The target is an ABM domain-containing protein.

Target sequence: MITEIAQIEVKPGSEKDFEAAVAKAESIFKRCKGWKSFELHRSIEKPSRYRLHIKWETLENHTVDFRESSNFQEWRALVGPHFASPPEVEHTNTVASF

Starting nanobody, numbered sequentially along its chain: QLQLQESGPGLVKPSETLSLTCTVSGGSISSYRIYWGWIRQPPGKGLEWIGHINDYLLTDYNPSLENRVTISVDTSKNQFSLKLSSVTAADTAVYYCARSEKRFGSSGKLPFDYRGQGTLVTVSS

Computed backbone of the complex, before any changes:
Amino acid sequence: MITEIAQIEVKPGSEKDFEAAVAKAESIFKRCKGWKSFELHRSIEKPSRYRLHIKWETLENHTVDFRESSNFQEWRALVGPHFASPPEVEHTNTVASF
Amino acid sequence: QLQLQESGPGLVKPSETLSLTCTVSGGSISSYRIYWGWIRQPPGKGLEWIGHINDYLLTDYNPSLENRVTISVDTSKNQFSLKLSSVTAADTAVYYCARSEKRFGSSGKLPFDYRGQGTLVTVSS
């Protein structure tokens, strides 16, 4: 299990609409192979900056399976219009948990 | 094996629109962190970056060309395209489609890791 962490800069003024678009995405991710969980975090210090925390069973579930699917096209259509710049994406392993 | 193949007319009349397509095989146009770009080499000159588009359809263009350039993606055909409007003889060049990967935290230039063979486009009446 890995965590996708995506930093998203949203167009100023589009924040509420972006959050509403993300709320519609539950059914998309429930269809995704290896999807485990989804959280959207909004920066306190920079209110137009968000972070996605998505857990996938494997790295390839995100980078191949999702990205090559119609589910990605639906996701992109919902949220892409709100992006001010390309997302910064990385993946992490959990190495400690309490 | 990833391959990039340019296609389109080799001759374009002045004031018209140059239109090229790049077909991607051996990989997905929607691949994560991948930018799809166009470069050109005018006769006797170096390579000139035209612009690129990413998997979220965000574009960035060479400021000297940005008023005339459109780069787009057709996901269903696994293709991306270039349109350059209002061409002149100065737009005669070999045009290449190319791929870059943006690594996390990187800024500035995106070096190309794959390039097509190129196609000559001549602007002439």

All structures and binding effects here are computed rather than measured, so they may be mistaken.

## Round 1: Tyr32 in CDR1

If the nanobody's tyrosine 32 is mutated to aspartate, affinity for the target will probably fall sharply. Tyr32 rests against the target's Thr63, Arg67, Val89 and His91, whereas the mutant cannot be placed reliably. A short, charged side chain is likely costly to bury here, even near an arginine. The starting sequence remains the working design.

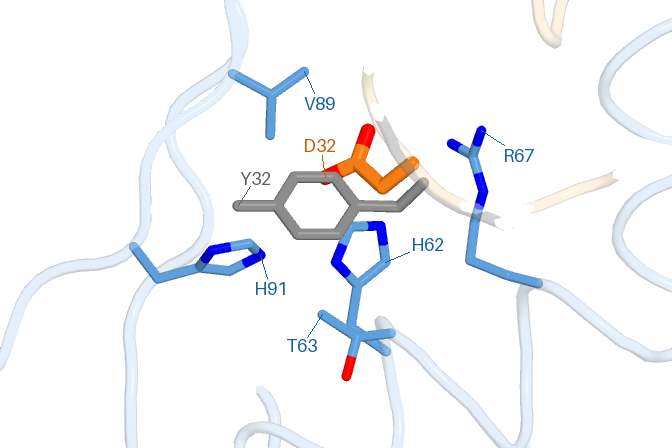
Tyrosine 32 (gray) to aspartate (orange), with target residues including Thr63, Arg67, Val89 and His91 in blue. Here and below, any dashes link polar atoms that lie close in one sampled model; the description keeps to bonds found in a majority of the models.

## Round 2: Tyr56 in CDR2

What tyrosine 56 to isoleucine produces is much weaker predicted binding. Tyr56 nestles among the target's Phe72, Trp75, Arg76, Phe83 and Pro87 and hydrogen-bonds to Trp75. Isoleucine yields no dependable binding arrangement, suggesting that hydrophobicity alone is not enough, and Tyr56 stays.

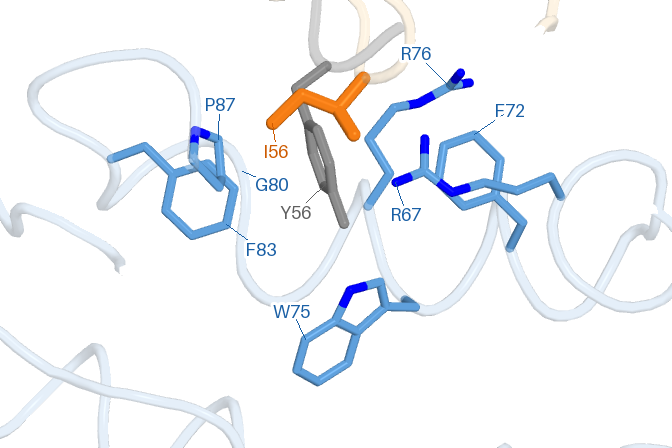
Tyrosine 56 to isoleucine, among the target's Phe72, Trp75, Arg76, Phe83 and Pro87.

## Round 3: Tyr56 in CDR2

In silico, tyrosine 56 to valine should lower affinity greatly. Again the model finds no convincing complex. Valine is smaller still, and presumably neither fills the space among the target's aromatic rings nor replaces the hydrogen bond. The mutation is dropped.

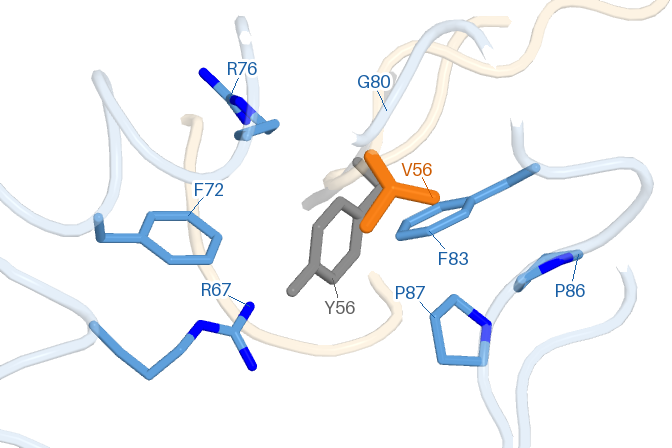
Tyrosine 56 to valine, near the target's Phe72, Arg76, Phe83 and Pro87.

## Round 4: Tyr32 in CDR1

With tyrosine 32 changed to leucine, affinity will probably stay about the same. Leucine still touches the target's Arg67 and Val89 but gives up Thr63 and His91, while the binder's Ser30 gains a backbone hydrogen bond with Arg67. Set beside aspartate, this suggests that nonpolar bulk matters more here than the ring itself. The working design keeps Tyr32.

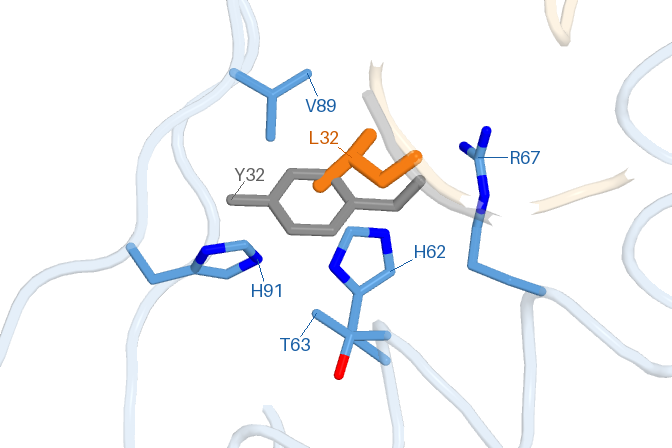
Tyrosine 32 to leucine, with the target's His62, Thr63, Arg67, Val89 and His91.

## Round 5: Ser28 in CDR1

Serine 28 to histidine produces tighter predicted binding. Both residues lie against the target's Glu68, so no new partner explains the gain. The larger, polar ring may simply complement that acidic residue better. His28 enters the working design.

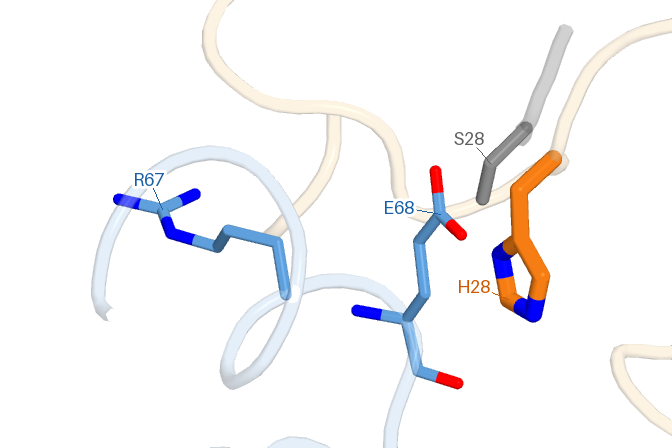
Serine 28 to histidine, beside the target's Arg67 and Glu68.

## Round 6: Tyr56 in CDR2

By computation, tyrosine 56 to arginine should cut affinity severely. The tyrosine's network of contacts gives way to an uncertain placement of the nanobody. Arginine has length, but it would bring positive charge into a largely nonpolar pocket beside the target's Arg76, a likely mismatch. Tyr56 is retained.

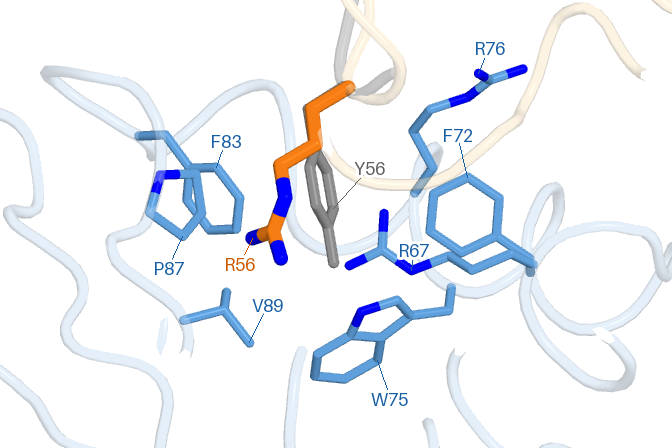
Tyrosine 56 to arginine, overlaid on the earlier design's pose, with the target's Phe72, Trp75, Arg76 and Phe83.

## Round 7: Leu57 in CDR2

On mutating leucine 57 to valine, affinity will probably decrease. Either side chain contacts the target's Arg76, but the shorter valine may cover less of the arginine's hydrocarbon stem. Leu57 stays.

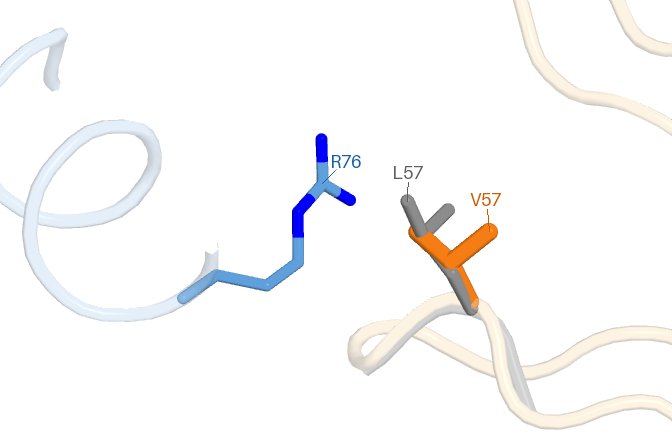
Leucine 57 to valine, next to the target's Arg76.

## Round 8: Leu110 in CDR3

What leucine 110 to isoleucine yields in the model is weaker binding. Neither residue touches the target consistently, so the contacts do not explain the loss. An indirect effect on the shape of CDR3 is possible. Leu110 is kept.

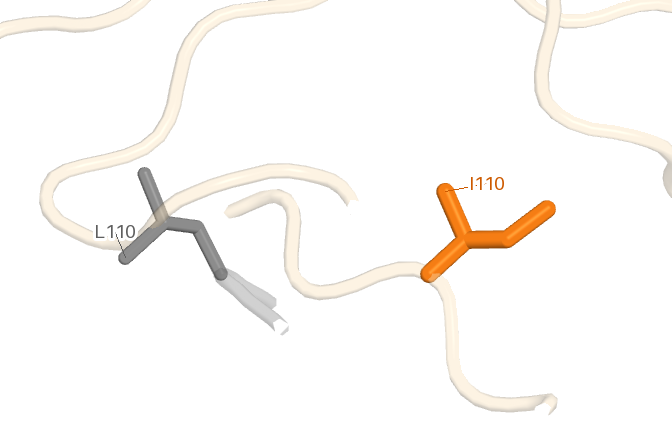
Leucine 110 to isoleucine, with the old binder overlaid on the new pose and no target residue near enough to draw.

## Round 9: Ser30 in CDR1

In silico, serine 30 to asparagine should raise affinity. Asparagine preserves the contact with the target's Phe72 and adds a hydrogen bond to Arg76, plausibly because its amide reaches farther than serine's hydroxyl. The binder's Tyr32 also gains a hydrogen bond to the target backbone at Val89. Asn30 joins His28 in the working design.

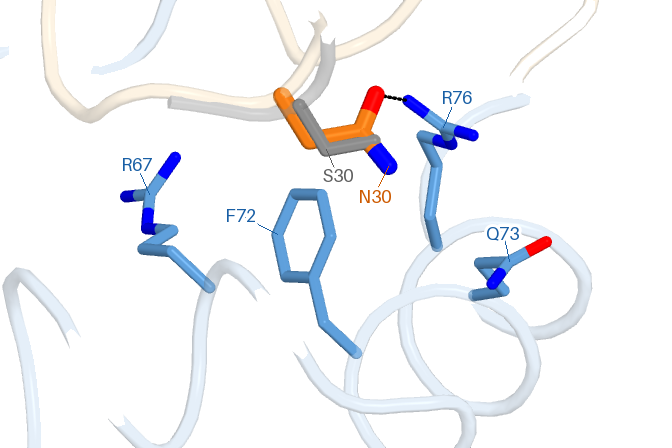
Serine 30 to asparagine, with the target's Arg67, Phe72, Gln73 and Arg76.

## Round 10: His28 in CDR1

If histidine 28 is changed to methionine, affinity will probably drop. Methionine still meets the target's Glu68, but the binder's Tyr32 loses its hydrogen bond to the target's Val89. A flexible, nonpolar chain may also be a poorer neighbor for glutamate. His28 remains.

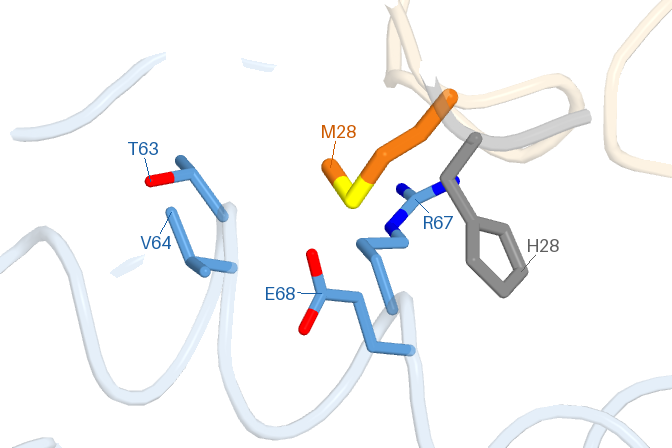
Histidine 28 to methionine, near the target's Thr63, Val64, Arg67 and Glu68.

## Round 11: Leu57 in CDR2

The expected result of leucine 57 to arginine is weaker binding. The new side chain still leans on the target's Arg76, but now two positive charges sit close together and likely repel. The working design keeps leucine.

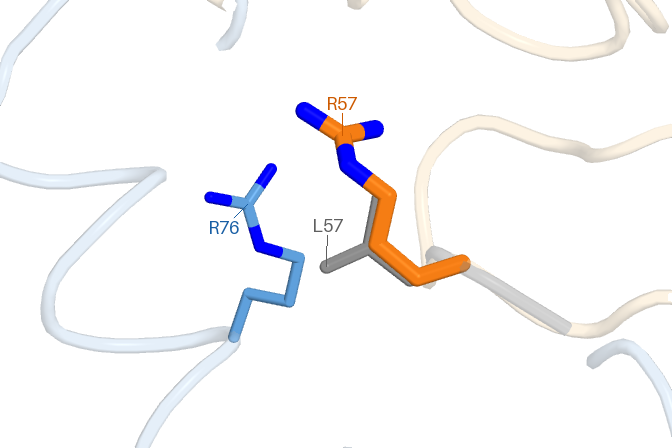
Leucine 57 to arginine, beside the target's Arg76.

## Round 12: Asn54 in CDR2

According to the model, asparagine 54 to serine should increase affinity. Asn54 only grazes the target's Pro86, whereas serine settles against it. A smaller side chain may let the loop approach the proline ring more closely. Ser54 is carried forward with His28 and Asn30.

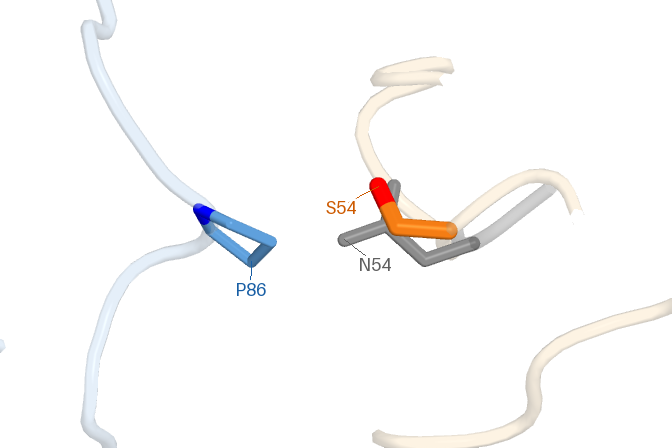
Asparagine 54 to serine, next to the target's Pro86.

## Round 13: His28 in CDR1

With histidine 28 mutated to glutamine, affinity will probably decline. Contact with the target's Glu68 persists, but the binder's Asn30 no longer rests on the target's Phe72. Since serine, methionine and glutamine all trail histidine, its ring may help position this loop in a way that polarity or size alone cannot. His28 stays.

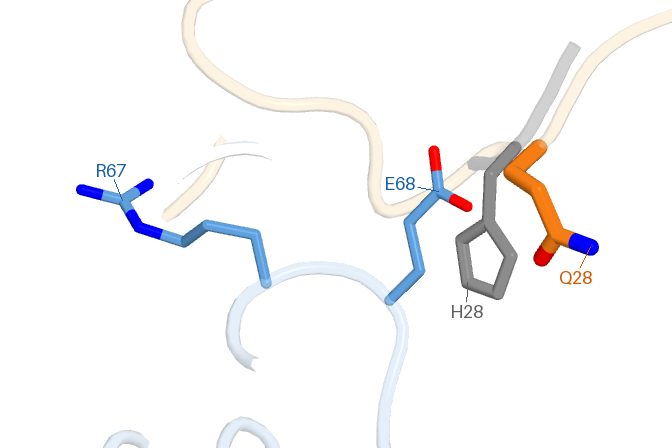
Histidine 28 to glutamine, with the target's Arg67 and Glu68.

## Round 14: Asn30 in CDR1

What asparagine 30 to glutamate produces is far weaker predicted binding. The hydrogen bond to the target's Arg76 becomes a salt bridge, but the contact with Phe72 disappears. Pairing opposite charges apparently fails to repay the lost packing and the cost of stripping water from a carboxylate. Asn30 is retained.

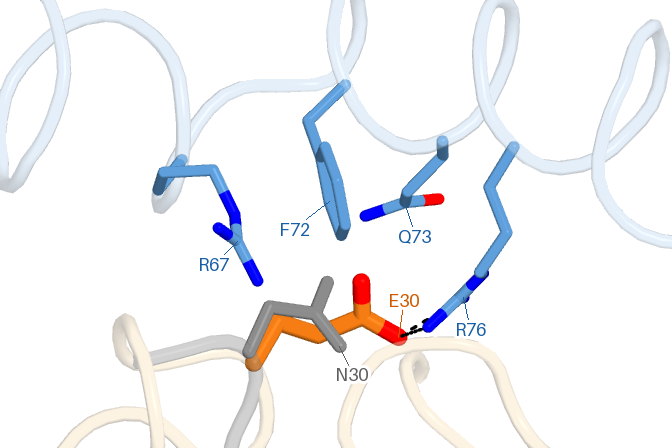
Asparagine 30 to glutamate, among the target's Arg67, Phe72, Gln73 and Arg76.

## Round 15: Leu57 in CDR2

In silico, leucine 57 to tyrosine should reduce affinity steeply. Tyrosine keeps the contact with the target's Arg76 and adds a hydrogen bond to it, but the binder's Asp55 loses its backbone hydrogen bond with that same arginine. The bulky ring may disturb a residue on which several binder positions depend. Leu57 remains.

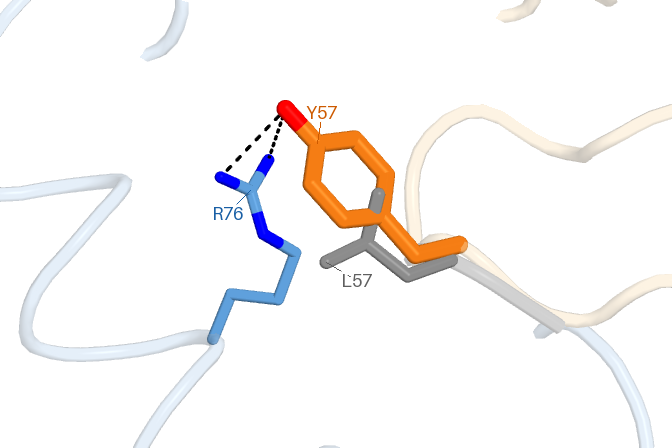
Leucine 57 to tyrosine, alongside the target's Arg76.

## Round 16: Leu58 in CDR2

On changing leucine 58 to isoleucine, affinity will probably hold roughly steady. Both lie on the target's Ser85 and Pro86, and isoleucine also reaches Phe83. The two similarly sized hydrophobic chains seem to serve equally well, so the working design is unchanged.

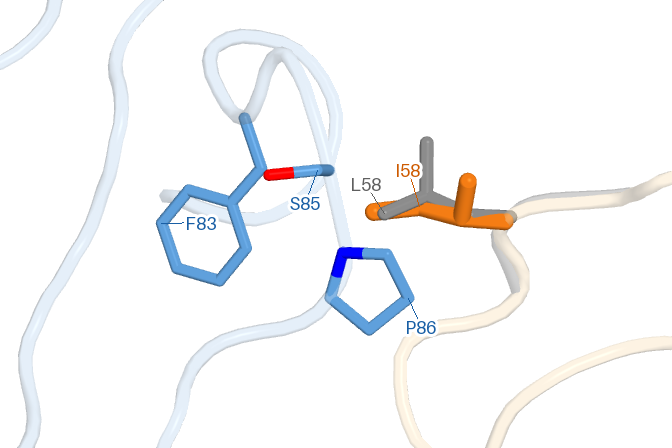
Leucine 58 to isoleucine, with the target's Phe83, Ser85 and Pro86.

## Round 17: Leu58 in CDR2

Leucine 58 to methionine leaves predicted binding essentially unaltered. Methionine adds the target's Phe83 and Ala84 to the existing Ser85 and Pro86 contacts, but the cost of ordering a flexible chain may offset its reach. Leu58 stays.

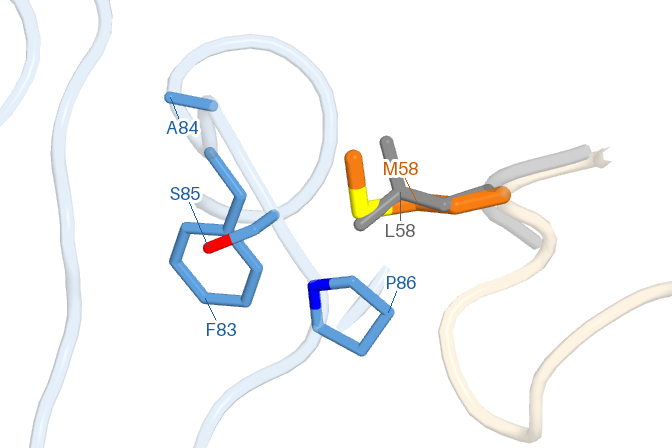
Leucine 58 to methionine, along the target's Phe83, Ala84, Ser85 and Pro86.

## The final design and what the target favors

The best design combines serine 28 to histidine, serine 30 to asparagine and asparagine 54 to serine. It is predicted to bind far better than the starting nanobody, and its interface is modelled with confidence.

Final sequence: QLQLQESGPGLVKPSETLSLTCTVSGGHINSYRIYWGWIRQPPGKGLEWIGHISDYLLTDYNPSLENRVTISVDTSKNQFSLKLSSVTAADTAVYYCARSEKRFGSSGKLPFDYRGQGTLVTVSS

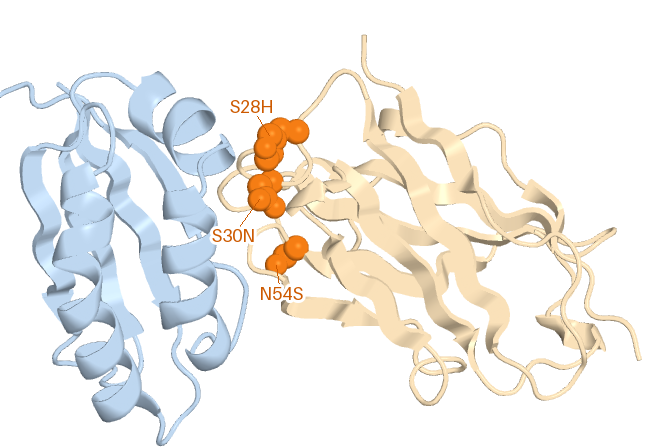
The whole final complex, with the target pale blue, the binder pale orange and the mutated side chains as orange spheres.

The predictions favor a binder anchored by Tyr56, whose ring and hydroxyl appear to suit the pocket around the target's Phe72, Trp75 and Phe83. At binder position 32, they favor a bulky, uncharged residue, either tyrosine or leucine. Around these, they prefer histidine at 28 against the target's Glu68, asparagine at 30 between its Phe72 and Arg76, a small serine at 54 on its Pro86, and leucine at 57 along its Arg76. Position 58 accepts leucine, isoleucine or methionine.

The modelled interface also includes salt bridges from the binder's Asp55 and Lys102 to the target's Arg67 and Glu88, respectively, and the binder's Phe104 lies along the target strand from Glu88 to Glu90. No round tests these positions.

The predictions argue against isoleucine, valine or arginine at 56, acidic residues at 30 or 32, and methionine or glutamine at 28. They also disfavor a shorter, positive or aromatic residue at 57, and isoleucine at 110. Near the target's Arg76, they favor a new polar bond when it leaves the existing packing and hydrogen bonds intact.